# Mutating a nanobody against an LprI domain

The target is the lysozyme inhibitor LprI N-terminal domain-containing protein from *Cognatiyoonia koreensis*.

Target sequence: MCSMRILLFVFLTAANPCFADLSSPEAQLRTFANCAGRLTAQLEFEWLMLDGNSAATQEQRQQIVDILNSMIPDGRGREVLAWRTDARAAQRGLLERAQFASDNTDAAWAKKAAARYLASCTAFLLS

Starting nanobody, numbered sequentially along the chain: QVQLVESGGGVVQTGDSLMLSCTVSGHISSISMTGWFRQTPRKQREFVAAIIVKQNIKIYGNSVKGRFTVSRDNAKNMVYLRMNSLKPEDTAVYFCAVRLSRALYWKRPEKYNYWGQGTQVTVSS

The two are predicted to dock like this:
């Protein structure tokens, strides 16, 4: 869980502390597990909602999953699966709130949060 | 602009280890990825491994994950492929390649801008 409060006062770009921590092998493992889970939720939600972007999302997901699978150490598969599962659930929750919450301010916040998490996962693939 | 020379190929037995080297020269500051591919006479080039240079992220093909390790020595401008637990199915000409553009589609040989001449690896049973 990233918190905007850690750096919000000092750096208005606090949204950056939650994204793409690739500073160490352990940070890379956690980042790609999180991204694999979130992209899976995004793809499933796009299929549920009949969104035309699902082919692009699936390609991005597959590339993130390929990176993740290349880096999982022996004996850590179950731990990584748990991280993916938790991230998938967290992203699905944001997507459901964005689509279905009755409070428009909460829905807008959830939409921005969901998009921000995904953008951090795909930025290095595209540039 | 970038020149690549592979070395270290040879004939080995099943279960052996071998390390391939790739000397990289020229305008190396522009390289975004280094990769290894392999080819048998009747098949298309198969992705083996790659490094995204800036982040030092290593990517492996499914058939070699856990057995092969890719690495890079910036001081020597060398890229290495250590191959452990070799099988007859690993017999191929191995090529190193570099790519100047971004990391997407790293498994596609046509995305790589410069290639070495290849080095033969033969794994006998």
């Amino acid at each position: 869980m990233c918190s905007m409060r850690i750096l919000l006062f000092v750096f208005l770009t606090a949204a950056n502390p939650c994204f793409a921590d690739l500073s160490s092998p352990e940070a890379q493992l956690r980042t790609f597990a999180n991204c694999a889970g979130r992209l899976t939720a995004q793809l499933e939600f796009e299929w549920l909602m009949l969104d035309g972007n699902s082919a692009a999302t699936q390609e991005q997901r597959q590339q993130i999953v390929d990176i993740l699978n290349s880096m999982i150490p022996d004996g850590r598969g179950r731990e990584v699966l748990a991280w993916r599962t938790d991230a998938r659930a967290a992203q699905r929750g944001l997507l459901e709130r964005a689509q279905f919450a009755s409070d428009n301010t909460d829905a807008a916040w959830a939409k921005k949060a969901a998009a921000r998490y995904l953008a951090s996962c795909t930025a290095f693939l595209l540039s | 602009q970038v020149q690549l020379v592979e070395s270290g190929g040879g004939v080995v037995q099943t279960g052996d280890s071998l390390m391939l080297s790739c000397t990289v020269s020229g305008h190396i500051s522009s390289i975004s990825m280094t990769g290894w591919f392999r080819q048998t006479p009747r098949k298309q080039r198969e992705f083996v491994a790659a490094i995204i240079v800036k982040q030092n992220i290593k990517i492996y093909g499914n058939s070699v994950k856990g057995r092969f390790t890719v690495s890079r020595d910036n001081a020597k401008n060398m890229v290495y492929l250590r191959m452990n637990s070799l099988k007859p199915e690993d017999t191929a000409v191995y090529f190193c390649a570099v790519r100047l553009s971004r990391a997407l589609y790293w498994k596609r040989p046509e995305k790589y801008n410069y290639w070495g001449q290849g080095t033969q690896v033969t794994v006998s049973s």

Every structure and outcome here is a computed prediction, not a laboratory measurement.

## Round 1: Y105R/W106H/K107L

In CDR3, Y105 hydrogen-bonded to target E59 and Q63, W106 packed against target Q63, D66 and I67, and K107 formed a salt bridge with target D66. Predicted affinity declined from the starting design, which remained the working design. No reliable pose emerged. Losing aromatic surface or the salt bridge could have been responsible.

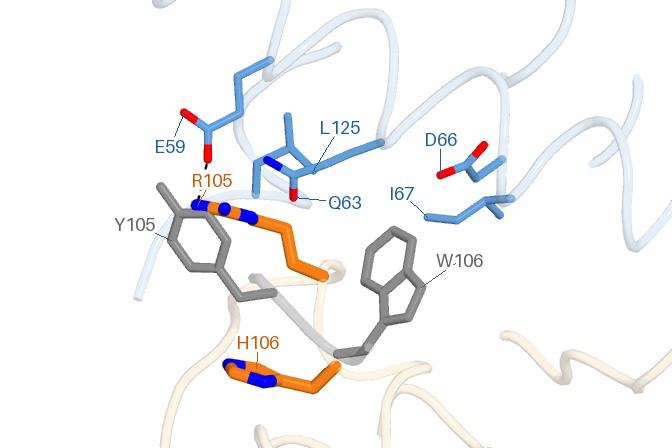
Y105R and W106H near target E59, Q63, D66 and I67, with old side chains gray, new ones orange and target residues blue. Dashes in these pictures mark polar contacts in a single prediction; only those that persist from model to model count as bonds in the text.

## Round 2: I57V

I57, in CDR2, rested against target F32. The variant showed roughly unchanged predicted binding and was not kept. Valine still reached F32, so the missing methyl group apparently mattered little in this pose. Binder A103 also gained a backbone hydrogen bond with target L125.

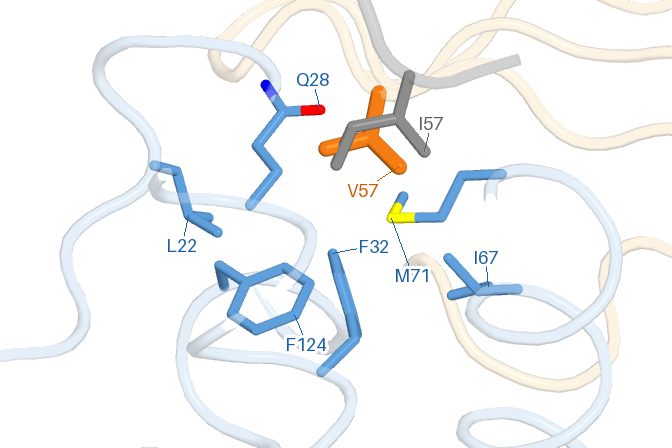
I57V with target Q28, F32, I67 and M71.

## Round 3: L104P

L104, in CDR3, packed against target Q63 and L125. Taken alone, proline was predicted to bind less tightly than the working design and was dropped. The complex could not be placed confidently. Proline restricts the backbone and lacks an amide hydrogen, which may have distorted the loop.

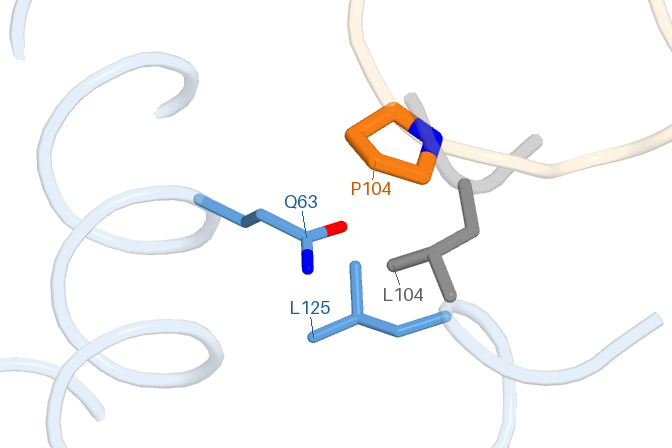
L104P with target Q63 and L125.

## Round 4: Q55L/Y105R/W106H

Q55, in CDR2, touched target L22 and hydrogen-bonded through its backbone to target Q28, while Y105 and W106 lay along the target's E59–I67 stretch. Relative to the working design, this variant was predicted to bind better, and it was carried forward.

L55 packed against target L22 and F124, a hydrophobic pairing suited to leucine. R105 formed a salt bridge with target D66, while H106 touched D66 and hydrogen-bonded to target S70. Binder I52, I57 and I59 gained contacts with target I67, M71 and S70, respectively. The CDR3 pair had also appeared in round 1, so adding L55, retaining K107, or both probably made the difference.

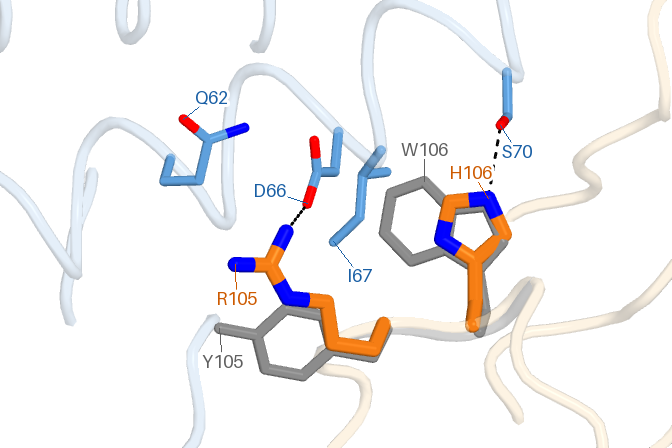
Y105R and W106H with target Q62, D66, I67 and S70, the old binder laid onto the new pose.

## Round 5: I52L/R102E

I52, in CDR2, packed against target I67. R102, in CDR3, touched target S127 and hydrogen-bonded to its backbone. Computed affinity fell steeply, and both mutations were discarded. There was no dependable pose. S127 ends the modelled chain, so its carboxylate might have repelled glutamate, although leucine's different branching could also have hurt.

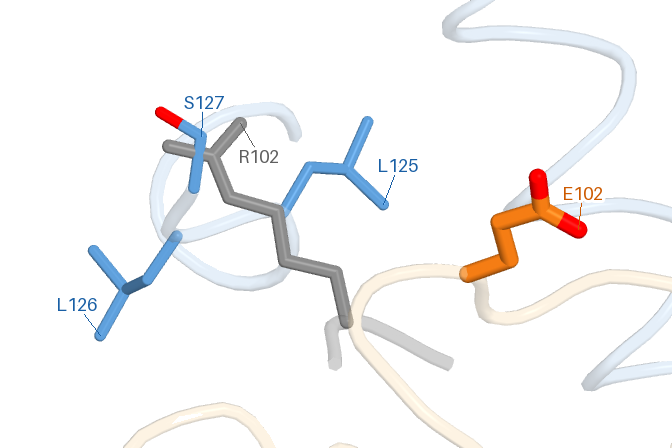
R102E with target L125, L126 and S127.

## Round 6: K54M

K54, in CDR2, only grazed target L126. The variant showed much poorer predicted binding and was set aside. Its pose was uncertain, and so faint a contact hardly explained the loss. Methionine keeps a long chain but removes the charge, hinting that positive charge was useful here.

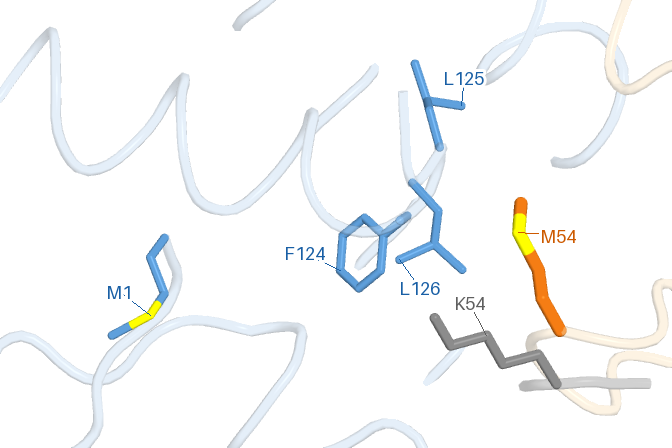
K54M with target F124, L125 and L126.

## Round 7: K54Q/N56L

These CDR2 residues barely reached the target, K54 at L126 and N56 at Q28. Together, the mutations were expected to bind far less tightly than the working design, and neither was kept. No convincing pose formed. Position 54 had again lost its charge, but N56L may have contributed.

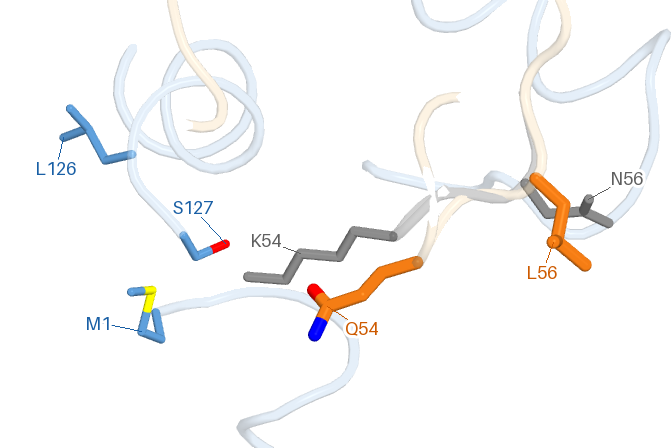
K54Q and N56L with target M1, L126 and S127.

## Round 8: T34M

T34, in CDR1, had no steady contact with the target. Relative to the working design, T34M was predicted to bind better and was adopted. Methionine made no steady contact either, so the interface offered no explanation. It may have helped support the nanobody's own loops.

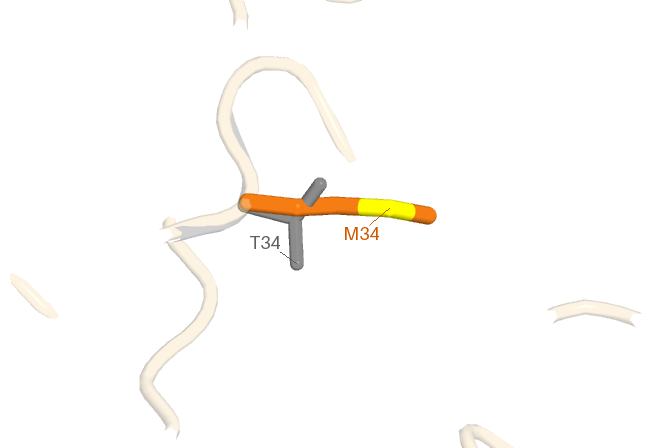
T34M, with no target residue close enough to draw.

## Round 9: K54R

K54 now made no consistent target contact. Predicted affinity improved, and R54 joined the working design. Arginine hydrogen-bonded to the backbone of target A123 and F124. It preserved the positive charge, and its longer reach and broad guanidinium group probably suited the carbonyls exposed at this helix end.

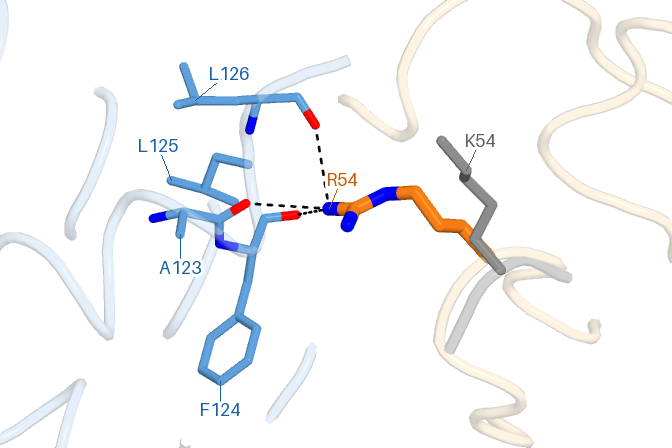
K54R with target A123, F124, L125 and L126.

## Round 10: K107G

K107 by now only brushed target S70. The variant showed far poorer predicted binding and was rejected. Glycine made no steady contact, binder N56 lost its backbone hydrogen bond to target Q28, and binder L104 lost its packing against target Q63. These distant losses suggested that a more flexible CDR3, or the missing charge, unsettled the wider interface.

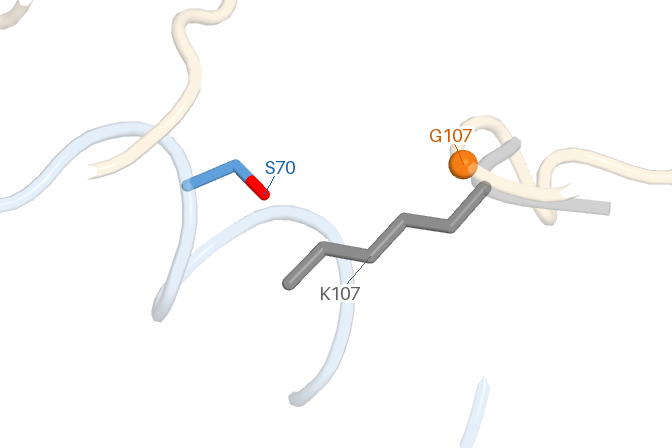
K107G with target S70.

## Round 11: L55I/I57G

L55 packed against target L22 and F124, and I57 against target Q28, F32 and M71. The pair was predicted to bind much less tightly, so the working design stood. No trustworthy pose was found. Glycine removed a well-packed side chain, but its effect could not be separated from that of L55I.

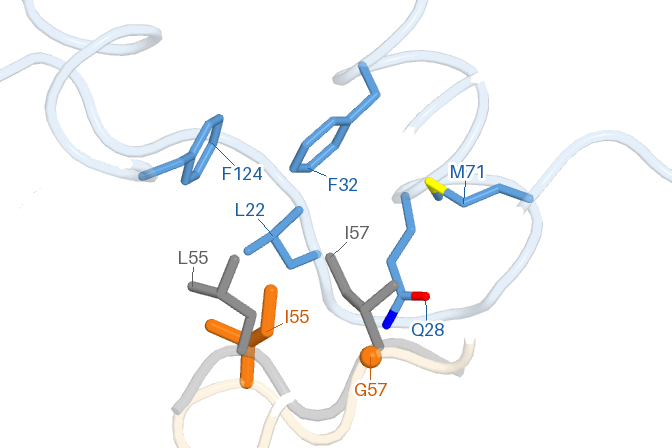
L55I and I57G with target L22, Q28, F32, M71 and F124, the variant laid onto the earlier design's pose.

## Round 12: L55I

This time only L55, lying against target L22 and F124, was changed. Relative to the working design, the variant was predicted to bind far worse and was dropped. Isoleucine kept those partners and added target F32, but binder N56 lost its bond to target Q28, and framework K65 lost contact with target I72. Branching nearer the backbone may have shifted CDR2. This mutation alone could have accounted for round 11.

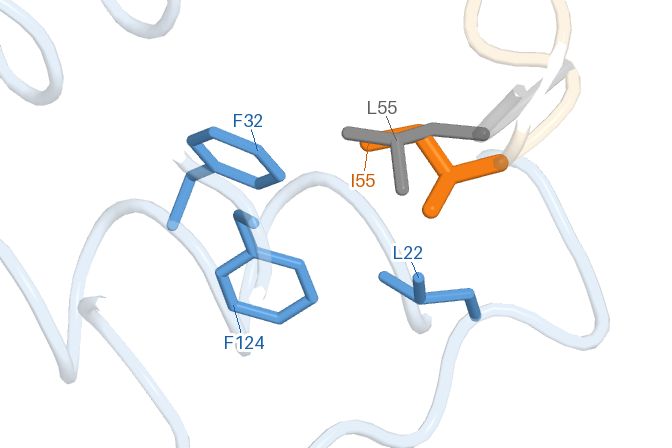
L55I with target L22, F32 and F124.

## Round 13: S32N/R102K

S32, in CDR1, had no steady target contact, while R102 lay against target L126 and S127. Computed affinity improved, and both mutations entered the working design.

K102 kept that packing and hydrogen-bonded to the S127 backbone, plausibly a good fit for a positive group near the chain end. Binder I59 and H106 gained contact with target I67, and binder L104 exchanged packing against target Q63 for a backbone hydrogen bond. N32 stayed off the interface, but an indirect contribution could not be excluded.

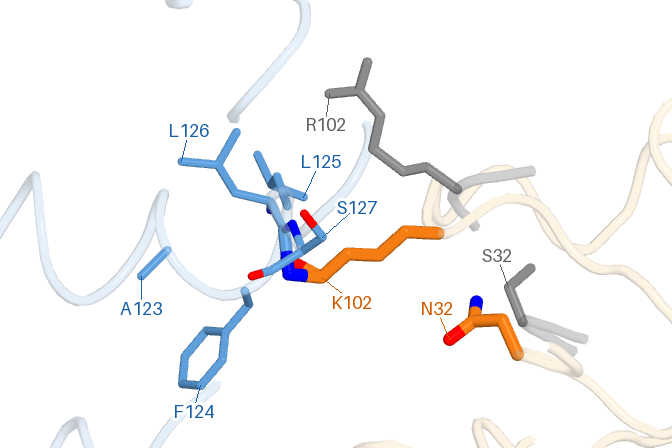
R102K and S32N with target F124, L125, L126 and S127.

## Round 14: I57V

I57 now packed against target Q28, F32 and M71. The variant showed poorer predicted binding and was not kept. Valine lost F32, and binder I59 and L104 both lost target I67, while L104 reverted from hydrogen bonding to packing at target Q63. A mutation that was neutral in round 2 was now costly, probably because the current pose needed isoleucine's extra reach.

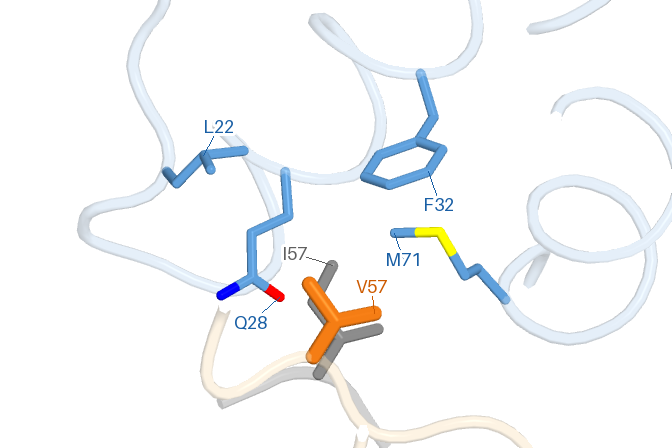
I57V with target L22, Q28, F32 and M71.

## Round 15: I52V/R54H/L104V

I52 touched target I67, R54 hydrogen-bonded to the target F124 backbone, and L104 contacted target Q63, I67 and L125. The combination was expected to bind far less tightly and was discarded. No pose was well defined. Each replacement was shorter, and histidine is mostly uncharged, so several contacts may have weakened together.

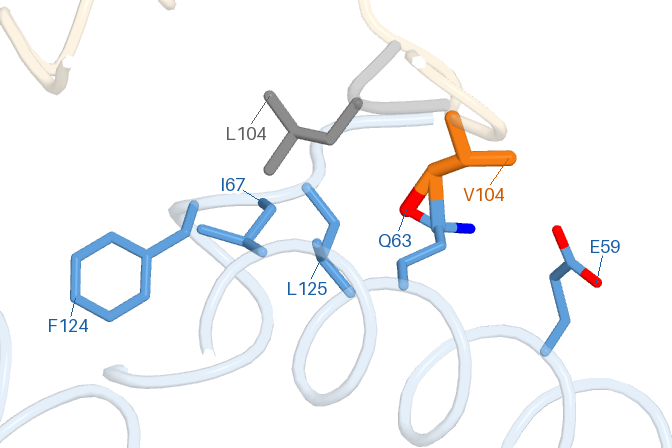
L104V with target Q63, I67 and L125.

## Round 16: R54A/N56T/R105V

R54 bonded to the target F124 backbone, and the backbone of N56 to target Q28. R105 formed salt bridges with target E59 and D66 and packed against target Q63. Relative to the working design, the variant was predicted to bind worse and was rejected. T56 preserved the backbone bond, but A54 and V105 made no steady contacts. Losing the arginines was the likeliest cause, though their shares were unresolved.

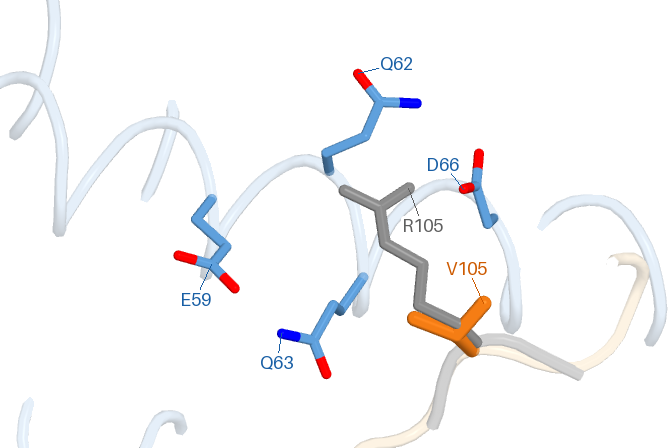
R105V with target E59, Q62, Q63 and D66.

## What the target wants from a binder

The best design came from round 13 and carried S32N/T34M/K54R/Q55L/R102K/Y105R/W106H. It had a confidently modelled interface and was predicted to bind far better than the starting nanobody.

Final sequence: QVQLVESGGGVVQTGDSLMLSCTVSGHISSINMMGWFRQTPRKQREFVAAIIVRLNIKIYGNSVKGRFTVSRDNAKNMVYLRMNSLKPEDTAVYFCAVRLSKALRHKRPEKYNYWGQGTQVTVSS

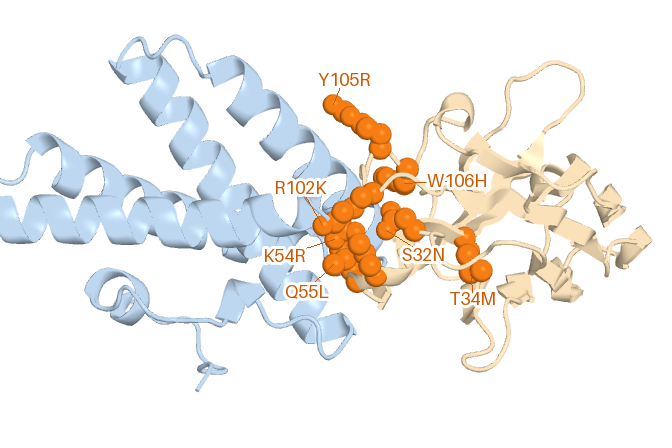
The final complex, with the target pale blue, the binder pale orange and side chains that differ from the start as orange spheres.

The predictions favored closely fitted hydrophobic side chains in CDR2: leucine at 55 against target L22 and F124, and isoleucine at 57 against target F32 and M71. Binder I52, I59 and L104 gathered around target I67, while H106 and the framework's Y60 and K65 engaged the target around S70.

They also favored positive side chains around this packing: arginine at 54 for the target F124 backbone, lysine at 102 for target S127, and arginine at 105 for target E59 and D66. Of these, only R54 was introduced alone. Methionine at 34 was favored without any steady target contact.

The changes to avoid, on these predictions, were removing the charge at 54, placing isoleucine at 55, shortening 57 in the final pose, and putting proline at 104 or glycine at 107.